# Reshaping a nanobody against a MafI family immunity protein

Our target is a MafI family immunity protein from Cyanophyceae, possibly a single domain of it: MIDSKSVVDALNSALLSVCESLTESQIATIKEYIYVGEWGLALETLCSFLYEEDVNISHKSYKLIEQAGERLTIDNNTWKILESQIKV

Our starting binder is a nanobody of 124 residues: QVQLQESGGGLVQAGESLRLSCAASGGISSVVGMGWFRQAPGKEREFVASIKVKKGKSYAMDFVKGRFTISRDNSKNTLYLQMNSLKPEDTAVYYCAAIIIVRYGTGRRLDFYWGQGTQVTVSS

In silico complex, binder last:
Amino acid sequence: MIDSKSVVDALNSALLSVCESLTESQIATIKEYIYVGEWGLALETLCSFLYEEDVNISHKSYKLIEQAGERLTIDNNTWKILESQIKV
Amino acid sequence: QVQLQESGGGLVQAGESLRLSCAASGGISSVVGMGWFRQAPGKEREFVASIKVKKGKSYAMDFVKGRFTISRDNSKNTLYLQMNSLKPEDTAVYYCAAIIIVRYGTGRRLDFYWGQGTQVTVSS
């Protein structure tokens, strides 16, 4: 069972942790998907934006993204490539 | 559709080297990244190394850094993984992956195309 509050909290935390590296349009897109309950698409879109923009992310941000993906039970290929973008 | 063909796997002893190759054909213009993943029996597939096609920026995970080098021959659309100082822990099926971006409305996702895998076995 997916706990909607837990998933929304994880997605918002992940987005907040990286939003300085995203455009306002990108942030708005992800927030809208979270709001309307398209949580899988929210995470997939967030990860695609981070990959496309070569955003350096913290280990904490990666773990927040991973937690959201695990709670959504989606394919871990959605975020796993972002390990390559973790700031040392 | 992009198609991937891996080669270069085999049985080697600890401390030896292998070079894996991955030839890409078909929908190559849509590929934004390529990489190597590996999967040992009973474990999840794990990321090893990647390269971005447009910028050529490469990365390898810490557990292989200094031992594995990823590279790409743009003229042949071939990805390589040079694996030096191999350890028994490196034993796995190694998969080449091509990464594309699929757009869906205002959203998007990363899509992965996989080769068939090539077995690397490192004996002690």

The site is largely helical. The binder's CDR3 loop lies against target Thr45, Ser48, Tyr51 and Glu52, and reaches Asn77 and Ile81. CDR2 meets Asp54 in a target loop, while framework residues rest on the stretch from Ile81 to Ser84. Numbering is sequential along each chain, with no antibody scheme.

Every structure and outcome here is computed by a prediction model, and none is measured. Each mutant is built on the running best and compared with it.

## Valine 32 to leucine, isoleucine 101 to alanine

The predicted binding outlook for this pair is neutral. In CDR1, Leu32 leans on target Tyr51, which valine only grazes. In CDR3, Ala101 still touches target Glu52. A small gain may offset a small loss, but we can't separate them, and we keep neither mutation.

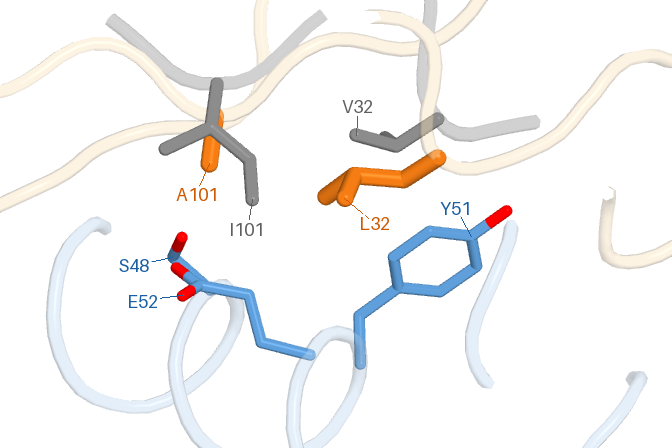
Valine 32 to leucine and isoleucine 101 to alanine near target Ser48, Tyr51 and Glu52, with old side chains gray, new ones orange and target residues blue. Here and below, any dashes link polar atoms that lie close in one sampled model; the description keeps to bonds found in a majority of the models.

## Serine 50 to glycine, lysine 57 to histidine, tyrosine 59 to phenylalanine, leucine 110 to valine

This set is worth a look, because it is predicted to impair binding severely. In CDR2, Gly50 gives up light contact with target Ile81 and Ser84, His57 brushes Asp54, and Phe59 stays on Ser84. In CDR3, the shorter Val110 trades target Tyr51 for Ile81. Leaving that aromatic ring may be costly, though any of the mutations could contribute.

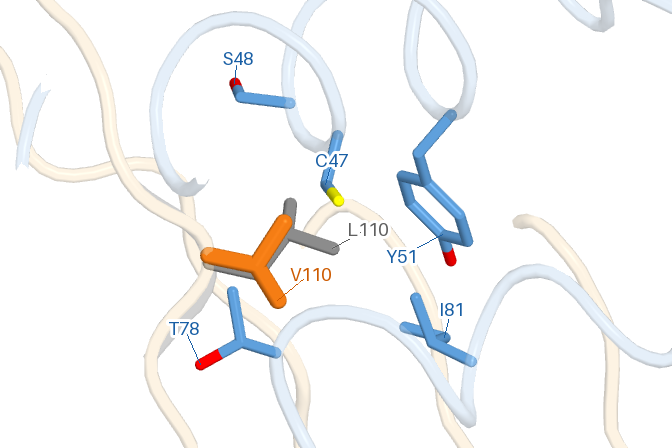
Leucine 110 to valine, with target Ser48, Tyr51 and Ile81.

## Tyrosine 104 to alanine, leucine 110 to tyrosine

For this CDR3 mutant, the modelled interface binds far worse. Ala104 loses faint contacts with target Tyr33 and Leu41. Tyr110 adds target Ile81 and a hydrogen bond to Glu52, but the pose shifts, and binder Phe47, Met61 and Ile101 each lose a contact. Perhaps the ring needs more room than leucine's place allows.

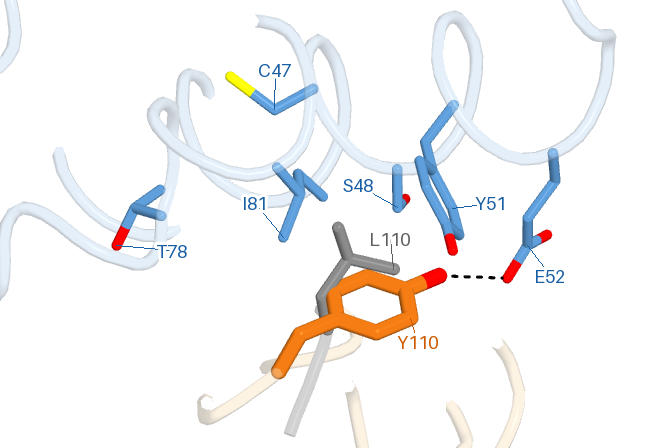
Leucine 110 to tyrosine, with target Ser48, Tyr51, Glu52 and Ile81.

## Phenylalanine 112 to tryptophan

With tryptophan at this CDR3 position, predicted affinity decreases. The larger ring covers the same target residues, Asn77 and Ile81, while framework Met61 loses target Glu83. The extra bulk seems to disturb the fit without finding a new partner.

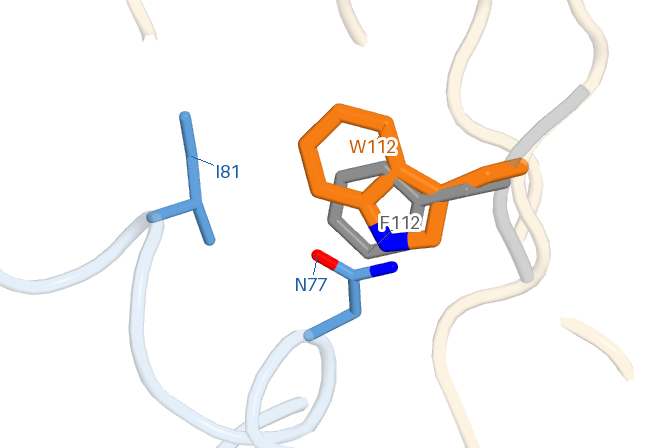
Phenylalanine 112 to tryptophan, with target Asn77 and Ile81.

## Valine 32 to isoleucine, glycine 33 to tyrosine, isoleucine 101 to leucine, phenylalanine 112 to leucine

Following these mutations, the complex is expected to be far less stable. No reliable pose emerges, so we have only the old contacts to go on. CDR1 positions 32 and 33 border target Tyr51, while CDR3 positions 101 and 112 rest on Glu52 and on Asn77 and Ile81. A ring replacing glycine could crowd the interface, but that is a guess.

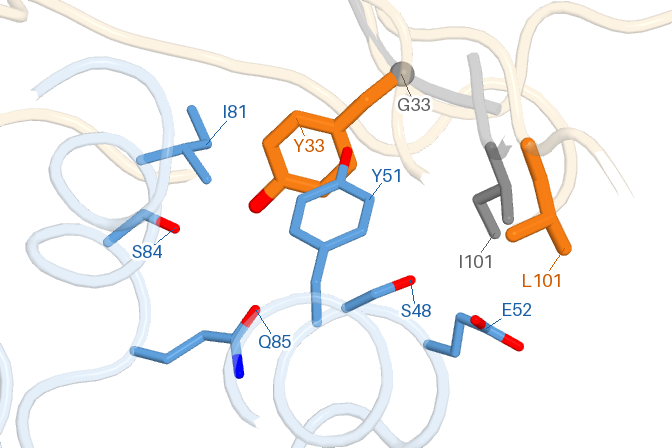
Glycine 33 to tyrosine and isoleucine 101 to leucine, laid onto the earlier pose near target Tyr51, Glu52 and Ile81.

## Serine 50 to leucine, lysine 52 to leucine, isoleucine 99 to valine, phenylalanine 112 to glutamine

The binder bearing these mutations is predicted to engage the target far less tightly than the running best, and it cannot be placed with confidence. In CDR2, position 50 grows, and leucine cannot reproduce Lys52's salt bridge to target Asp54 or its hydrogen bonds. Both CDR3 mutations also reduce the hydrophobic surface facing target Ile81. The losses may well compound.

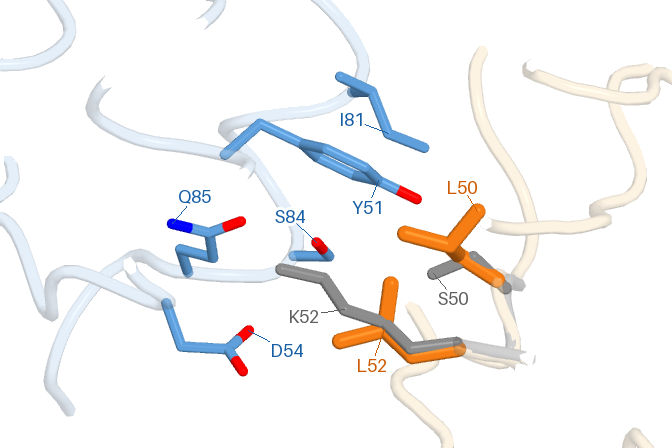
Lysine 52 to leucine and serine 50 to leucine, laid onto the earlier pose near target Tyr51, Asp54, Ser84 and Gln85.

## Lysine 52 to arginine, phenylalanine 112 to tyrosine

The predicted binding outlook here is positive. Binder Arg52 keeps the salt bridge to target Asp54 and the hydrogen bond to Tyr51's backbone, though it drops the one to Gln85. Binder Tyr112 leaves target Ile81 but gains a hydrogen bond to Asn77's backbone, plausibly through its added hydroxyl. Either could be responsible, and both enter the new running best.

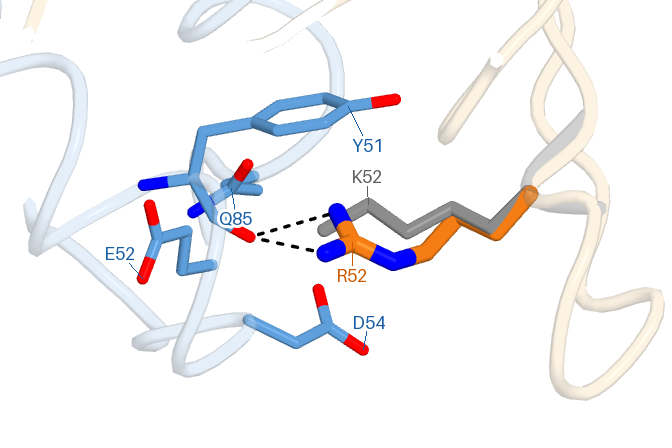
Lysine 52 to arginine, with target Tyr51, Asp54 and Gln85.

## Glycine 33 to tyrosine, arginine 109 to histidine

This pair deserves a look, because it sharply impairs predicted binding and leaves no dependable pose. In the running best, CDR3's Arg109 lies against target Glu44, and Gly33 sits just beside target Tyr51. Both mutants with tyrosine at binder position 33 lose their pose, which suggests limited space, although neither isolates it.

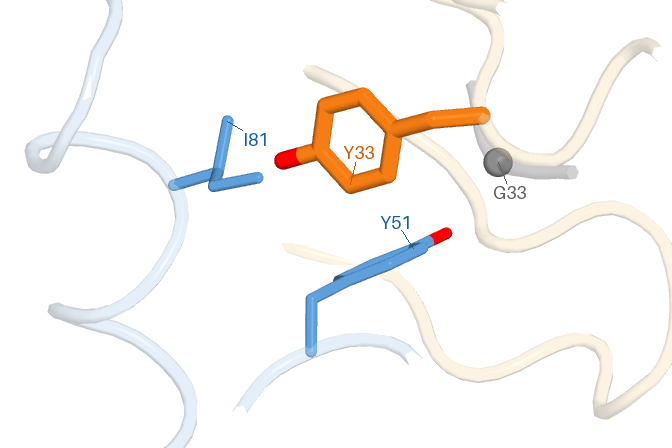
Glycine 33 to tyrosine, with target Tyr51 and Ile81.

## Threonine 106 to serine

For this CDR3 mutant, the modelled interface binds about the same. Threonine's hydrogen bond to target Tyr33 gives way to glancing contacts with Thr29, Tyr33, Thr45 and Phe49. That bond apparently contributes little. Threonine stays.

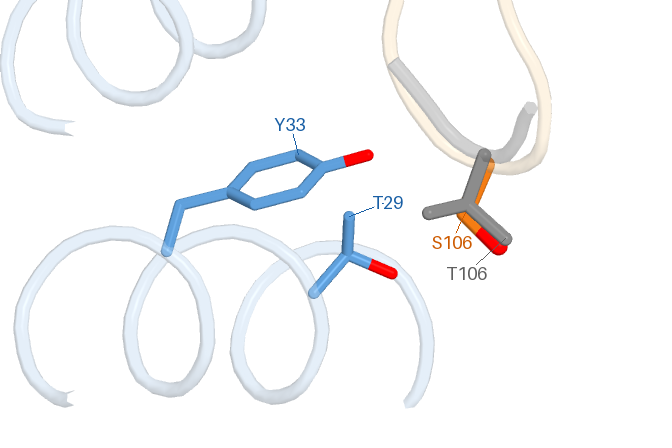
Threonine 106 to serine, with target Thr29 and Tyr33.

## Arginine 52 to tyrosine

With this CDR2 mutation, affinity is expected to fall. Tyrosine still lies against target Tyr51 and Asp54, and it hydrogen bonds to Asp54 and Gln85. But the salt bridge and the bond to Tyr51's backbone are gone. A neutral donor seems a poor substitute for a positive charge beside this aspartate.

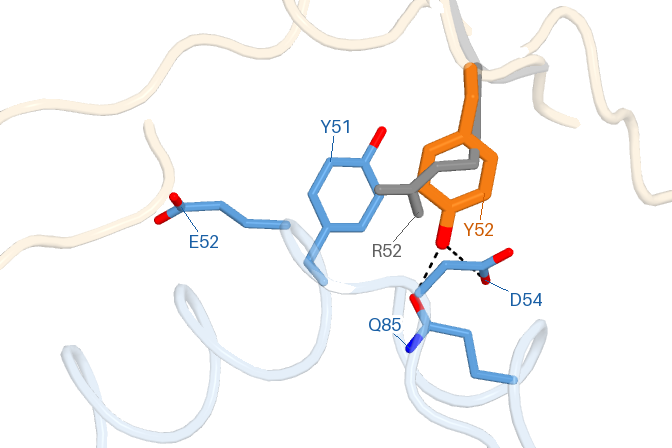
Arginine 52 to tyrosine, with target Tyr51, Asp54 and Gln85.

## Arginine 108 to serine

Following this CDR3 mutation, the computed complex is more stable. Notice that it gives up a salt bridge to target Glu52 and packing on Phe49. Serine keeps the backbone hydrogen bonds to target Thr45 and adds a bond to Ser48. Nearby, binder Thr106 switches from target Tyr33 to Thr29. A small polar side chain may let the loop settle more comfortably against the helix. This becomes the running best.

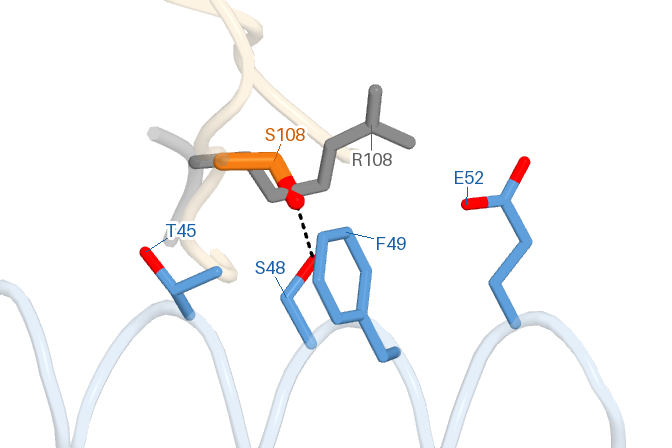
Arginine 108 to serine, with target Thr45, Ser48, Phe49 and Glu52.

## Threonine 106 to serine, alongside Ser108

The binder bearing serine at 106 is predicted to engage the target about as tightly as the running best. It keeps touching target Thr29 but loses the hydrogen bond. Again, a bond from this position seems dispensable, and the running best stands.

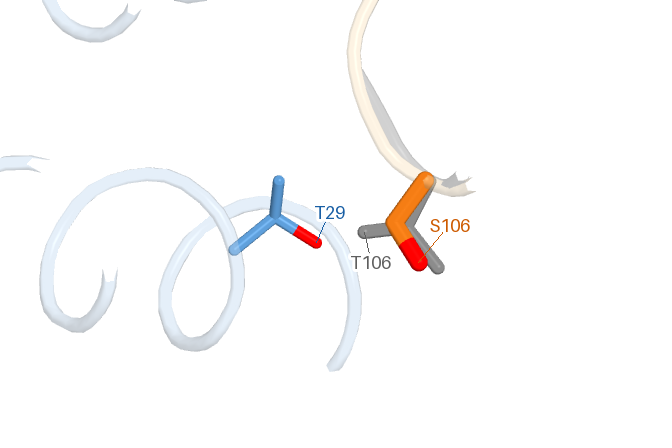
Threonine 106 to serine, with target Thr29.

## Valine 32 to glycine, isoleucine 99 to arginine

The predicted binding outlook for these two is strongly negative, with no trustworthy pose. Glycine removes a CDR1 side chain that now rests on target Tyr51. Arginine brings a charge to where CDR3's Ile99 spans target Tyr51 and Ile81, a hydrophobic spot that would probably accommodate it badly.

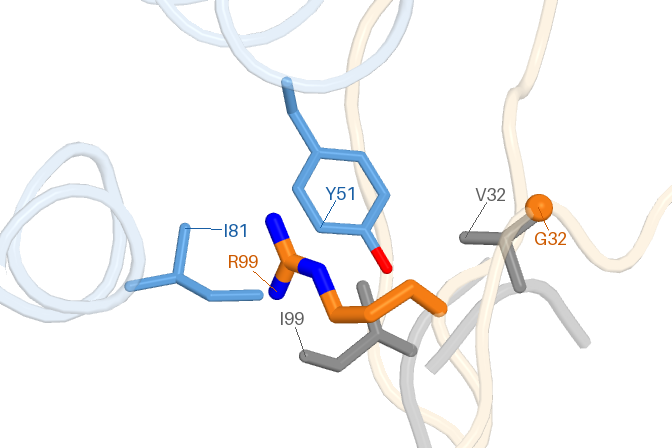
Isoleucine 99 to arginine and valine 32 to glycine, with target Tyr51 and Ile81.

## Valine 32 to arginine, serine 58 to threonine, tyrosine 59 to phenylalanine, threonine 106 to serine

This combination merits a look, because it improves predicted binding. Binder Arg32 forms a salt bridge with target Glu52, and neighboring Gly33 gains a backbone hydrogen bond to Tyr51. Framework Phe47 also reaches target Lys80. In CDR2, Thr58 makes no lasting contact and Phe59 stays on target Glu83 and Ser84. Since serine at 106 is neutral alone, Arg32 is a plausible driver, but it isn't isolated. All four mutations carry forward.

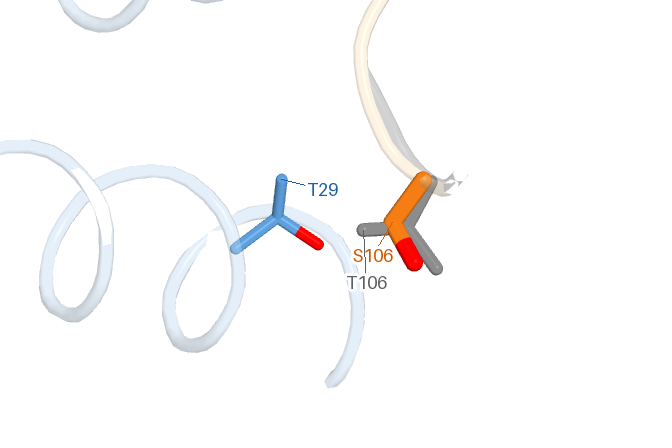
Threonine 106 to serine, with target Thr29.

## Isoleucine 99 to tyrosine

For this mutant, the modelled interface binds far worse. Tyr99 keeps target Ile81 but loses Tyr51, and binder Phe47 slips off target Lys80. Isoleucine's compact, branched shape seems to fit between Tyr51 and Ile81 in a way a long, flat ring cannot.

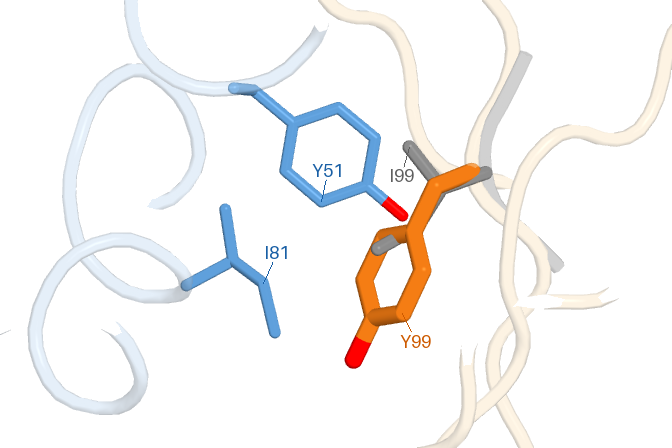
Isoleucine 99 to tyrosine, with target Tyr51 and Ile81.

## Lysine 57 to arginine, tyrosine 104 to lysine, serine 106 to tyrosine, leucine 110 to phenylalanine

With these mutations, predicted affinity drops steeply. Binder Arg57 retains the salt bridge that lysine now makes to target Asp54, and adds a bond to Ser84's backbone. Lys104 loses a hydrogen bond to target Glu44, and Tyr106 only skims the surface. Phe110 spreads onto target Cys47, Thr78 and Ile81. The contacts don't readily explain so large a drop, though crowding at 110 is possible.

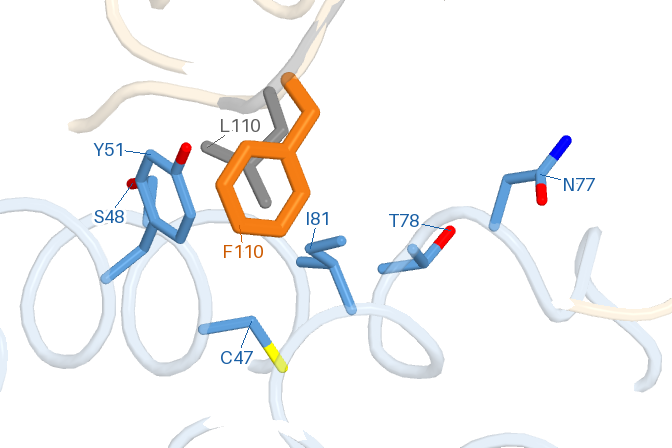
Leucine 110 to phenylalanine, with target Cys47, Ser48, Tyr51, Thr78 and Ile81.

## Serine 108 to tyrosine, tyrosine 112 to serine

Following this CDR3 exchange, the complex is expected to be much less stable, and its pose is uncertain. A rigid ring replaces the serine bonded to target Ser48, while the new Ser112 is probably too short to reach target Asn77 as tyrosine does. Either could unseat the loop.

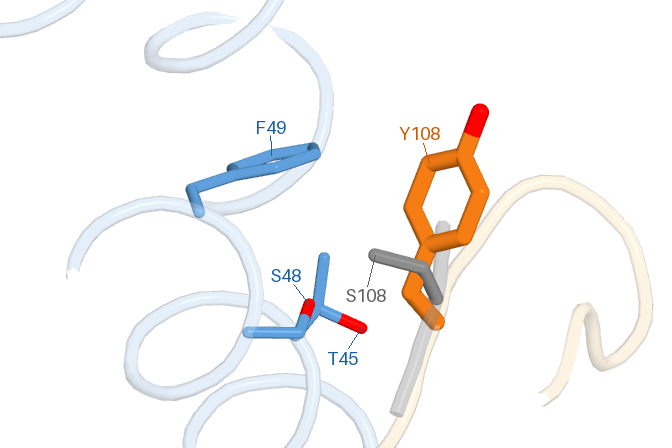
Serine 108 to tyrosine, with target Thr45, Ser48 and Phe49.

## Phenylalanine 59 to methionine

The binder bearing Met59 is predicted to engage the target less tightly than the running best. Methionine keeps target Ser84 but loses Glu83, and framework Phe47 loses target Lys80 and Glu83. A flat ring at this CDR2 position may support the whole patch better than a flexible chain.

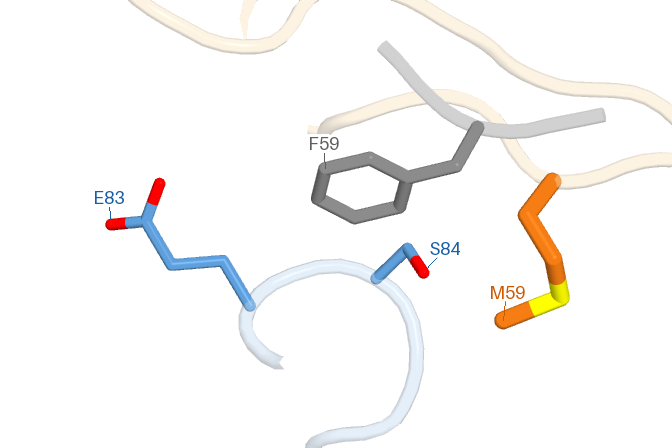
Phenylalanine 59 to methionine, with target Glu83 and Ser84.

## Isoleucine 101 to leucine

The predicted binding outlook for this mutation is negative. Leucine still touches target Glu52, binder Ser108 gains a backbone bond to target Ser48, and Phe47 loses target Lys80. These changes offer no clear explanation. Alanine is tolerated here in an earlier pairing, so leucine's shape may be the problem.

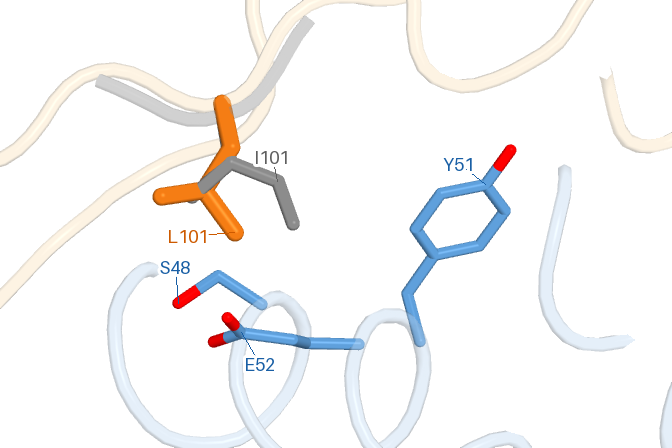
Isoleucine 101 to leucine, with target Ser48, Tyr51 and Glu52.

## What this target wants from a binder

The best design overall is this one: QVQLQESGGGLVQAGESLRLSCAASGGISSVRGMGWFRQAPGKEREFVASIRVKKGKTFAMDFVKGRFTISRDNSKNTLYLQMNSLKPEDTAVYYCAAIIIVRYGSGSRLDYYWGQGTQVTVSS

It carries Arg32, Arg52, Thr58, Phe59, Ser106, Ser108 and Tyr112. Its interface is modelled with confidence, and it is predicted to bind far better than the starting nanobody.

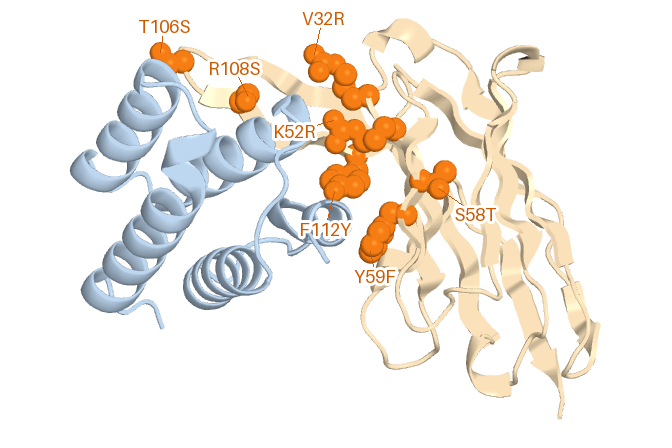
The whole final complex, with the target pale blue, the binder pale orange and side chains that differ from the start as orange spheres.

The predictions favor an aliphatic center, with binder Ile99 and Leu110 against target Tyr51, Gly33 close by, and Ile101 on target Glu52. Around it they favor positive charges: binder Arg52 and Lys57 pair with target Asp54, and Arg32 and Arg103 with Glu52. Of these, only the charge at 52 is tested alone.

They also favor a small polar serine at binder position 108, hydrogen bonded to target Thr45 and Ser48, and tyrosine at 112 to reach target Asn77's backbone. An aromatic ring at 59 joins framework Phe47 over target Glu83 and Ser84. Position 106 accepts serine or threonine.

What the predictions discourage is tyrosine at binder positions 52 and 99, methionine at 59, leucine at 101 and tryptophan at 112. Rings at 33, 108 and 110 look risky too, though that evidence comes only from combined mutations. On this surface, a side chain's fit appears to count for more than how much of the target it touches.